The target, a bacterial Uma2 family endonuclease: MVAEPLRGAEIESEGVQRWRVSREDFFRIADLGIFGDNRVEWLDGEIYMAPPPGGEHGTRMDELSEWLFQRVGELFVVRNQNGLICPRAQLVPDFALVRRVDYRRNETPRSAELVIEVSVSTLHYDRDSKSTHYAEAGVKHYWILDLAHRRILVFEEPVPQESRYRVLRTLTASDSLTVPGTDLQLSGELLLG

The starting antibody Fv: VH: EVQLQQSGPELVKPGASVKISCKASGYDFSIFNINWVKQSHGKSLEWIGDIFAYFDRISYNQKFKARATLTVDKSSSTAYMELRSLTSEDSAVYYCVKPYVSTKTRQFKIVWGTGTTVTVSS VL: DIVMTQSPASLAVSLGQRATISCRASKSLLTFFGNEFHWYQQKPGQPPKLLIYLISKLASGVPVRFSGSGSGTDFTLNIHPVEEEDVATYYCQHDGIYSSTFGSGTKLEIK

Computed backbone of the complex, before any changes:
Amino acid sequence: MVAEPLRGAEIESEGVQRWRVSREDFFRIADLGIFGDNRVEWLDGEIYMAPPPGGEHGTRMDELSEWLFQRVGELFVVRNQNGLICPRAQLVPDFALVRRVDYRRNETPRSAELVIEVSVSTLHYDRDSKSTHYAEAGVKHYWILDLAHRRILVFEEPVPQESRYRVLRTLTASDSLTVPGTDLQLSGELLLG
Amino acid sequence: EVQLQQSGPELVKPGASVKISCKASGYDFSIFNINWVKQSHGKSLEWIGDIFAYFDRISYNQKFKARATLTVDKSSSTAYMELRSLTSEDSAVYYCVKPYVSTKTRQFKIVWGTGTTVTVSS
Amino acid sequence: DIVMTQSPASLAVSLGQRATISCRASKSLLTFFGNEFHWYQQKPGQPPKLLIYLISKLASGVPVRFSGSGSGTDFTLNIHPVEEEDVATYYCQHDGIYSSTFGSGTKLEIK
Repeated sequence: MVAEPLRGAEIESEGVQRWRVSREDFFRIADLGIFGDNRVEWLDGEIYMAPPPGGEHGTRMDELSEWLFQRVGELFVVRNQNGLICPRAQLVPDFALVRRVDYRRNETPRSAELVIEVSVSTLHYDRDSKSTHYAEAGVKHYWILDLAHRRILVFEEPVPQESRYRVLRTLTASDSLTVPGTDLQLSGELLLG
Repeated sequence: EVQLQQSGPELVKPGASVKISCKASGYDFSIFNINWVKQSHGKSLEWIGDIFAYFDRISYNQKFKARATLTVDKSSSTAYMELRSLTSEDSAVYYCVKPYVSTKTRQFKIVWGTGTTVTVSS
Repeated sequence: DIVMTQSPASLAVSLGQRATISCRASKSLLTFFGNEFHWYQQKPGQPPKLLIYLISKLASGVPVRFSGSGSGTDFTLNIHPVEEEDVATYYCQHDGIYSSTFGSGTKLEIK
């Protein structure tokens, strides 16, 4: 007998199937308070939970947000750990820049000019899973601050119909990154801490 | 292009207060992240503080913290700086200053207001 | 709490020659932008005008004879060749998220 209605993606494994959670049911589960204070994301019918980032790294993202808003706030809305609606995911990026011309109050954005994820022990999730979803959403610039290897992975030129980025670059602490659409540059050393 | 228009000259007595306005214009979004700077005649510039109303944050130079109050009226795109308990050393030109990236040129700019001369006389 | 030490206080330079103005910060200025150091030109009766931002970037409309450089705690503004319109007072600034500090100024005159 095949097991009861299964969770997750369809996988052929010993006659067991995963139950795929719809986006609607994901929000029903969240509304019941079942996730508590945990940060959860929904991707491809699966629910993922990650520990919060370390306090110092979260604080640096908050500081980056405030500092950037003072300079680029007329171009962008700066978001921290707020939702992003992707075609097949509900993600909560650590940091996002959304163009003000594309932003609607009281609506969760469906894309961003820049997304930054801080990766300590979650590199495969951030690089291999979330990058495909950000590309599918048309996120123009995706950066992973890979703290375990002290590097920055930079994804550019999304190809949404193929759920991938055309360009991947690896940067180090000695490099700088341009705030997209401006002439301001961010220090790799301070981003990596 | 962002422009910062300040209120006109003030002649005040020692011990009084003054409230200077700075009206922002020339952009699609009204964002009240304004710095205030004092320049005594023929002397260097002193930062008084800034207000970033979006985050409900106000920062003051400790030299001015007891006597200065920064506020913003978003509906009129106007920032205010009130300075209390004035002395002759407060006679200066006061500027509002806004750093930002231009929506048109995408380049960083720092716009200075027109300046407000305050004269404290007995 | 950053102290900016600007030198010289005044400078007289012949037309066509090089003017060099220095600022020293009491602490390193590296922040998220890396280089939160700016230079201003101020002529009498006018507000300061941004000249160089983020150490070395020219503000819009500023001639290439102005240049900025520096790192760590030491920063320099160069003007070469000096022209009559460059007679002004020049200020450096550290511009941080919660505070800002200006140098004492350098008056530039033509010999």

The site joined a helical stretch around Trp67 and Arg71 to a loop and strand running from Gly181 to Ser187. Antibody residues carry H: or L: for the heavy or light chain, each numbered sequentially; target residues have no prefix. All structures and binding effects described here were computed, not measured.

Trial 1 put tyrosine in place of H:Phe108, aspartate in place of L:Thr31, alanine in place of L:Gly34 and serine in place of L:Asp95. H:Phe108 had rested on Arg71 and Leu184, and L:Asp95 had formed a salt bridge with Arg71. The prediction was essentially unchanged, so the starting design remained the running best. Tyrosine kept the ring's contacts, and alanine's new contact with Trp67 may have helped offset the lost bridge.

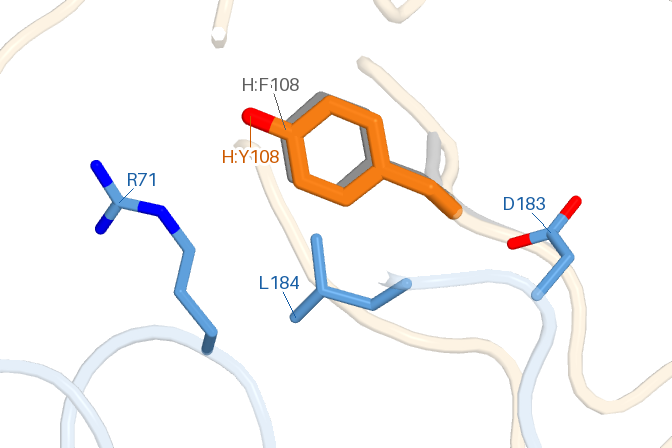
Tyrosine in place of H:Phe108 near Arg71, Asp183 and Leu184, with old side chains gray, new ones orange and target residues blue. The close-ups each come from a single predicted structure, whose polar contacts are dashed; the discussion ignores those that don't recur across predictions.

Trial 2 brought aspartate in place of H:Ile31, arginine in place of H:Phe52, methionine in place of H:Phe55 and threonine in place of H:Val101. Both phenylalanines had covered Glu66 and Phe69, while the valine sat among Val72, Leu75 and Leu184. The modelled interaction got weaker. Arginine paired with Glu66, but packing on Phe69, Val72 and Leu184 thinned, suggesting that these greasy surfaces wanted nonpolar partners.

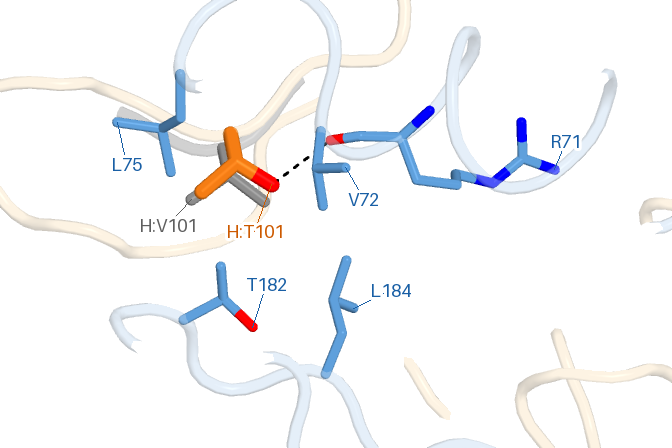
Threonine in place of H:Val101, with Arg71, Val72, Leu75 and Leu184.

Trial 3 tried histidine in place of H:Phe52, arginine in place of H:Tyr100, tyrosine in place of L:Phe32 and methionine in place of L:Phe33. The light-chain rings had lain against Trp67 and nearby leucines. This variant came out far behind in the prediction and could not be positioned reliably. Changing so many aromatics together may have removed too much support.

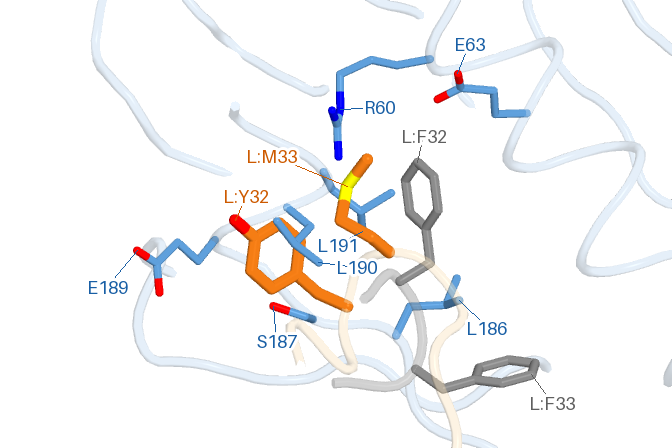
Tyrosine in place of L:Phe32 and methionine in place of L:Phe33, overlaid on the earlier pose near Arg60, Glu63, Leu186 and Leu190.

Trial 4 used arginine in place of H:Pro99, glycine in place of H:Arg106 and alanine in place of L:Gly34. The old residues had touched Arg71, reached Leu75 and Gly181, and grazed Ser187, respectively. The design was predicted to bind better and became the running best. Glycine kept the backbone hydrogen bond to Asp183, and alanine made one to Gln185. Close backbone pairing plausibly helped, even though H:Arg99 brought a like charge beside Arg71.

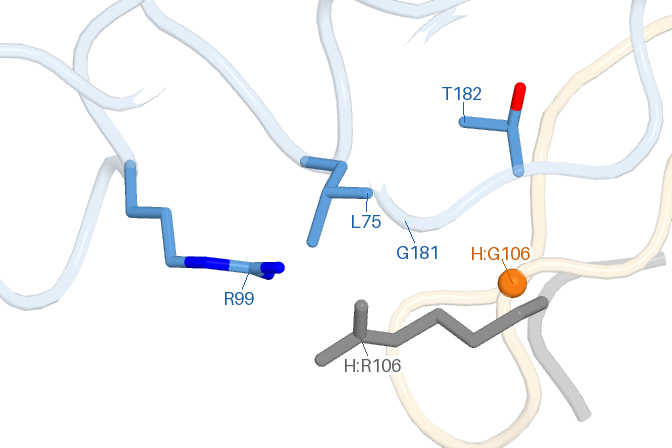
Glycine in place of H:Arg106, with Leu75, Arg99, Gly181 and Thr182.

In trial 5, valine went in place of H:Ile31, tyrosine in place of H:Val101 and leucine in place of H:Gly106. The last two positions had made backbone hydrogen bonds to Arg71 and Asp183. Predicted binding worsened. Tyrosine bonded to Asp183, but both earlier bonds vanished and H:Phe108 left Leu184, as though the added bulk had displaced the loop.

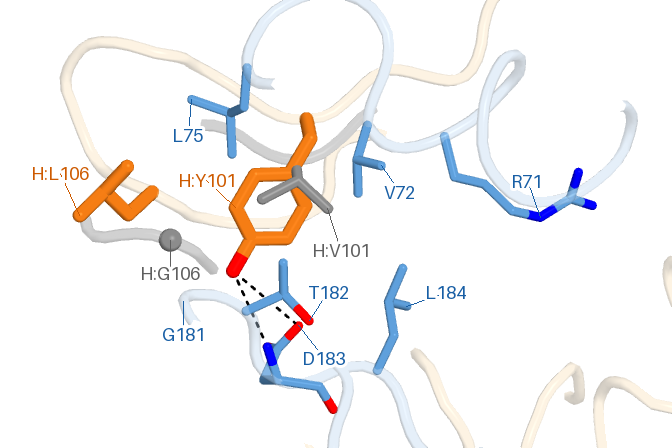
Tyrosine in place of H:Val101 and leucine in place of H:Gly106, near Arg71, Leu75 and Asp183.

Trial 6 introduced isoleucine in place of L:Leu29, tyrosine in place of L:Phe33 and arginine in place of L:Ala34. The phenylalanine had nestled among Trp67, Leu68, Arg71, Leu184 and Leu186, and the alanine had bonded to Gln185. The modelled interaction got much weaker. Tyrosine touched only Trp67 and Leu190, and arginine found no stable partner. A hydroxyl and a long charged chain probably suited this largely nonpolar recess poorly.

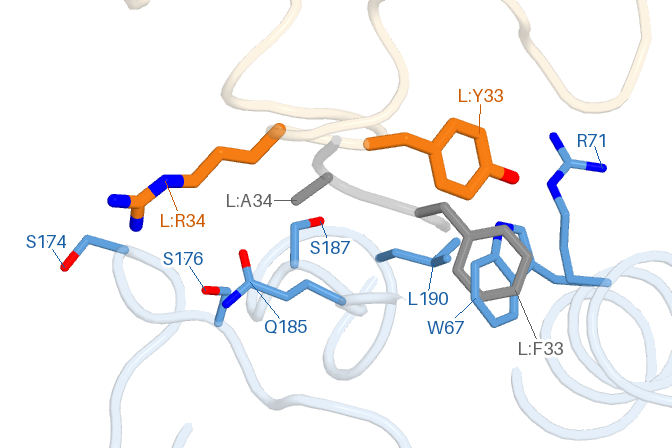
Tyrosine in place of L:Phe33 and arginine in place of L:Ala34, near Trp67, Gln185, Ser187 and Leu190.

Trial 7 combined serine in place of H:Tyr100, tyrosine in place of H:Gly106, methionine in place of L:Phe32 and asparagine in place of L:Tyr98. The old residues had met Glu74, Asp183, the Leu64 and Leu190 patch, and Glu66, respectively. It fell behind in the prediction. The new tyrosine reached Leu75 but gave up the Asp183 bond, and the other replacements hardly engaged the target, a likely net loss of packing.

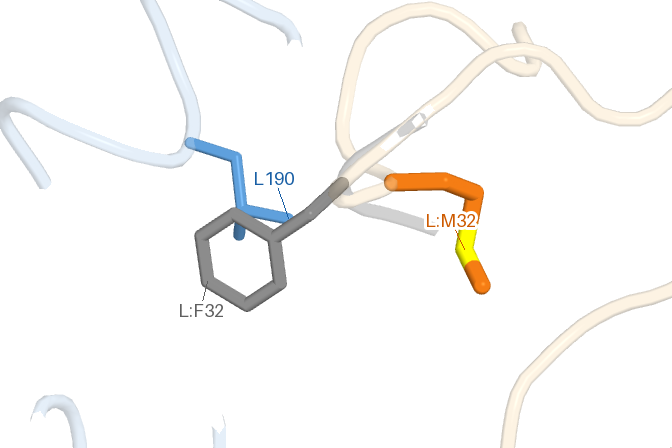
Methionine in place of L:Phe32 near Leu190, with the old binder overlaid on the new pose.

Trial 8 placed serine in place of H:Tyr27, arginine in place of H:Phe108, threonine in place of L:Ala34 and aspartate in place of L:Glu36. H:Phe108 had packed on Arg71 and Leu184, while L:Glu36 held Trp67 and Arg71 through a hydrogen bond and a salt bridge. The variant was predicted to bind far worse, and no dependable pose emerged. Adding positive charge near Arg71 while shortening its acidic partner is one possible explanation.

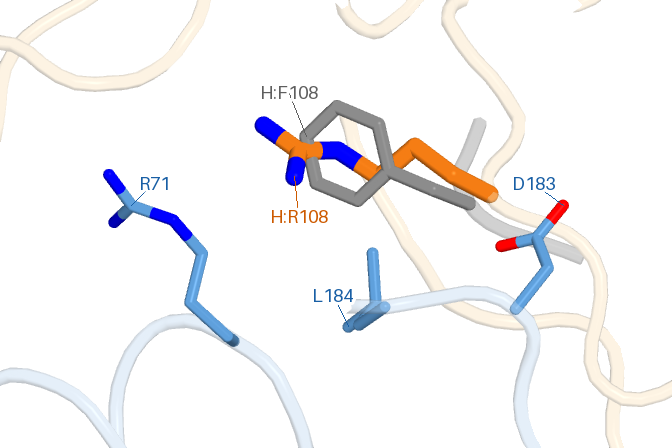
Arginine in place of H:Phe108, with Arg71, Asp183 and Leu184.

Trial 9 had isoleucine in place of L:Leu30, tyrosine in place of L:Phe33 and threonine in place of L:Ile97. L:Phe33 still occupied its recess, and L:Ile97 leaned on Glu63 and Trp67. The modelled interaction weakened. Tyrosine retained only Trp67, again suggesting an unwelcome hydroxyl among the leucines, and the smaller threonine merely brushed the helix.

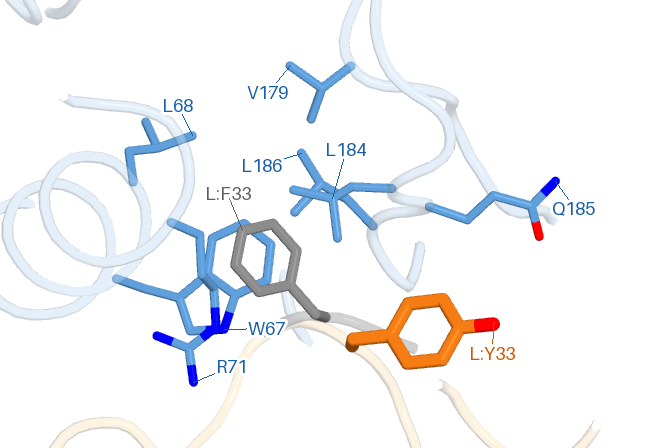
Tyrosine in place of L:Phe33, with Trp67, Leu68, Arg71, Leu184 and Leu186.

Trial 10 set proline in place of H:Thr103, arginine in place of H:Gln107 and arginine in place of L:Tyr98. These had touched Glu74, skimmed Asp183 and hydrogen-bonded to Glu66, respectively. The design came out ahead in the prediction and took over as the running best. Proline added Leu75, H:Arg107 lay against Asp183, and L:Arg98 formed a salt bridge with Glu66. Charge pairing and extra nonpolar contact could both have contributed.

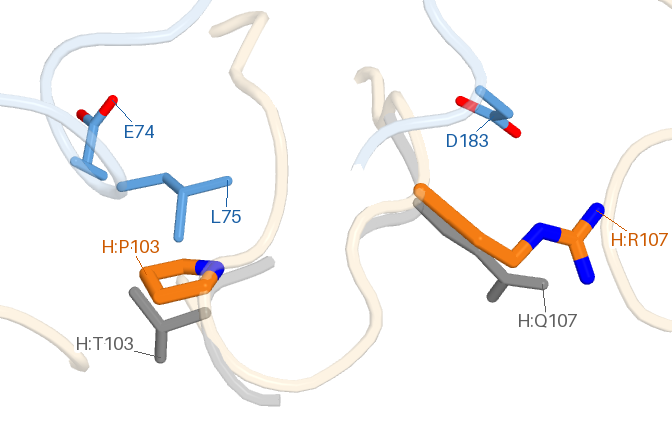
Proline in place of H:Thr103 and arginine in place of H:Gln107, with Glu74, Leu75 and Asp183.

Trial 11 tested glutamine in place of H:Phe55, glutamate in place of H:Arg57 and threonine in place of L:Phe32. The phenylalanines had touched Phe69 and Glu63, respectively, and the arginine had paired with Glu66. It was predicted to bind worse. Glutamine and threonine made little contact, while glutamate set negative charge beside Glu66, probably turning attraction into repulsion.

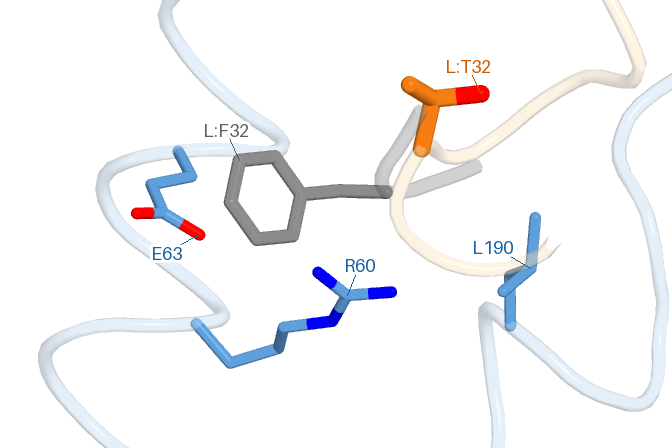
Threonine in place of L:Phe32, with Arg60, Glu63 and Leu190.

Trial 12 involved histidine in place of H:Asn33, leucine in place of L:Phe33 and aspartate in place of L:Leu54. The asparagine had touched Gln70, the phenylalanine by now lay against Arg60, Glu63, Leu64 and Trp67, and L:Leu54 covered Leu184. The prediction put this variant behind. Histidine kept Gln70, and leucine reached Leu190 and Leu191 but missed Trp67. That loss, and aspartate's poor match to Leu184, were plausible costs.

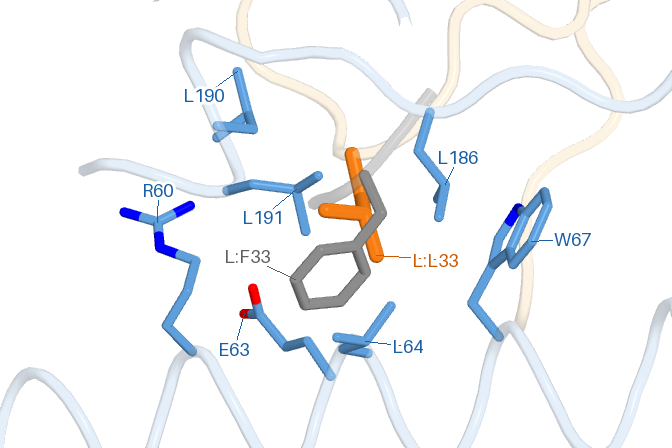
Leucine in place of L:Phe33, with Glu63, Leu64, Trp67, Leu190 and Leu191.

Trial 13 put arginine in place of H:Phe55, proline in place of H:Arg99, glutamate in place of H:Pro103 and leucine in place of L:Ile97. Their predecessors had touched Glu66 and Phe69, Arg71, Glu74 and Leu75, and the helix from Glu63 to Trp67, respectively. The modelled interaction got weaker, although L:Asp95 regained its bridge to Arg71. The new glutamate lost Glu74, perhaps through repulsion, while both the arginine and the leucine lost Glu66.

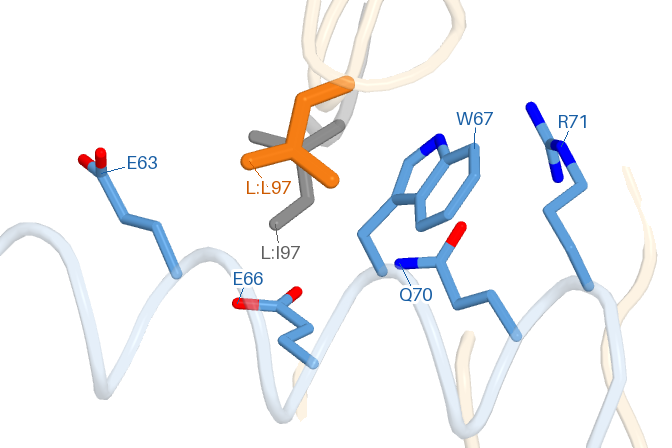
Leucine in place of L:Ile97, with Glu63, Glu66 and Trp67.

Trial 14 joined arginine in place of H:Phe55 with glutamate in place of H:Lys104, lysine in place of L:Leu30 and serine in place of L:Thr31. Only the phenylalanine, on Glu66 and Phe69, had made substantial contact. Predicted binding improved, making this the running best. None of the new residues engaged the target firmly, so their contacts did not explain the gain. Indirect effects were possible, since L:Phe32 picked up Trp67 and L:Phe33 reached Leu191.

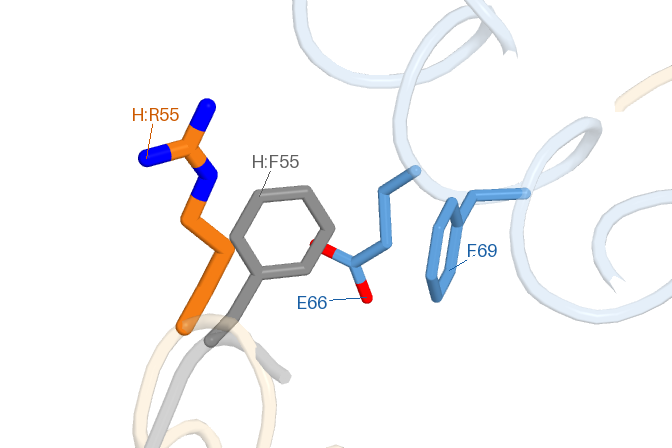
Arginine in place of H:Phe55, with Glu66 and Phe69.

Trial 15 brought glycine in place of H:Phe32, threonine in place of H:Arg99 and arginine in place of H:Gly106. These positions had met Phe69, Arg71 and the Asp183 backbone, respectively. The variant came out far behind in the prediction. Threonine still touched Arg71, but the Phe69 contact disappeared, and H:Arg106 traded the Asp183 bond for one to Gly181 while approaching the target's Arg99. Lost packing and repulsion may have compounded each other.

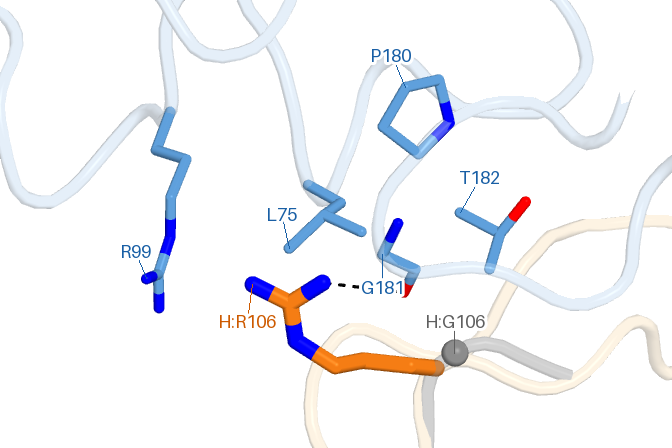
Arginine in place of H:Gly106, with Leu75, Arg99 and Gly181.

Trial 16 used arginine in place of H:Tyr100, tyrosine in place of L:Phe32 and arginine in place of L:Asn35. H:Tyr100 had rested on Glu74, L:Phe32 on Glu63 and Trp67, and the asparagine had grazed Ser187 and Leu190. The modelled interaction weakened. The arginines bridged to Glu74 and Glu189, but L:Tyr32 lost Glu63 and L:Phe33 lost Arg60. The new charge pairs apparently could not make up for the disturbed packing.

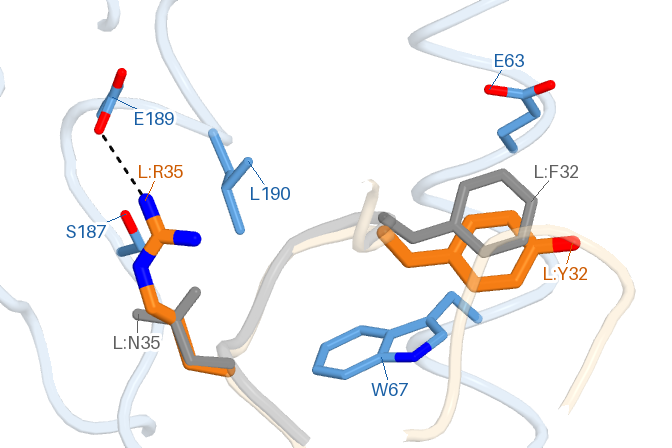
Tyrosine in place of L:Phe32 and arginine in place of L:Asn35, near Glu63, Trp67 and Glu189.

Trial 17 tried tyrosine in place of H:Phe52, lysine in place of H:Arg99 and leucine in place of L:Ala34. The phenylalanine had spanned Glu66, Phe69 and Gln70, the arginine had lain on Arg71, and the alanine on Trp67 and Leu186. This design was predicted to bind worse. Tyrosine hydrogen-bonded to Gln70 but left Glu66 and Phe69, and lysine kept the like charge without the packing. Leucine bonded to Gln185, yet its bulk may have cost L:Phe33 the backbone bond to Ser187.

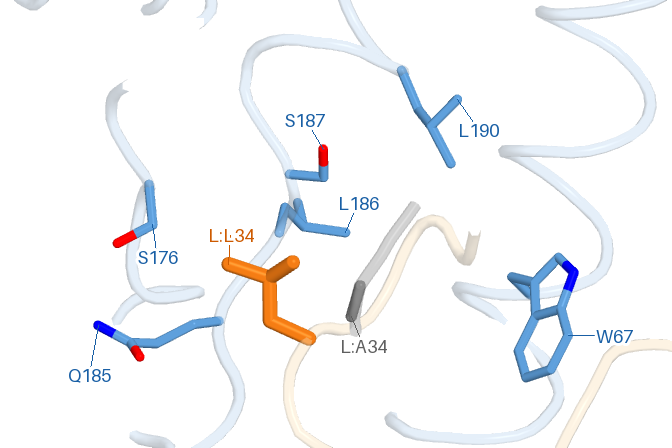
Leucine in place of L:Ala34, with Trp67, Gln185, Leu186 and Ser187.

The best design overall came from trial 14 and carried the substitutions of trials 4, 10 and 14. It was predicted to bind far better than the start, with a confidently modelled interface.

Its sequence: VH: EVQLQQSGPELVKPGASVKISCKASGYDFSIFNINWVKQSHGKSLEWIGDIFAYRDRISYNQKFKARATLTVDKSSSTAYMELRSLTSEDSAVYYCVKRYVSPETGRFKIVWGTGTTVTVSS VL: DIVMTQSPASLAVSLGQRATISCRASKSLKSFFANEFHWYQQKPGQPPKLLIYLISKLASGVPVRFSGSGSGTDFTLNIHPVEEEDVATYYCQHDGIRSSTFGSGTKLEIK

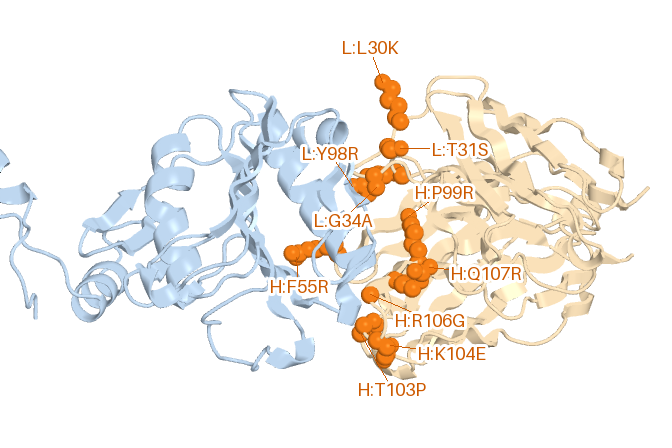
The final complex, with the target pale blue, the binder pale orange and side chains that differ from the start as orange spheres.

Because substitutions came in groups, the lessons for single positions remain inferences. The predictions favored phenylalanines at L:32 and L:33 against Trp67 and its surroundings, and at H:32 and H:52 against Phe69. They favored compact nonpolar residues at H:Val101, H:Pro103 and L:Ala34, with L:Leu54 and H:Phe108 covering Leu184, and glycine at H:106 where the backbone met Asp183. Among the charges, they favored H:Arg57 and L:Arg98 at Glu66, H:Arg107 at Asp183 and L:Glu36 at Arg71, along with H:Arg99 packed on Arg71 despite their like charge. They argued against tyrosine at L:32 or L:33, bulk at H:106 or L:34, acids facing Glu66 or Glu74, and giving up close packing just to add a salt bridge.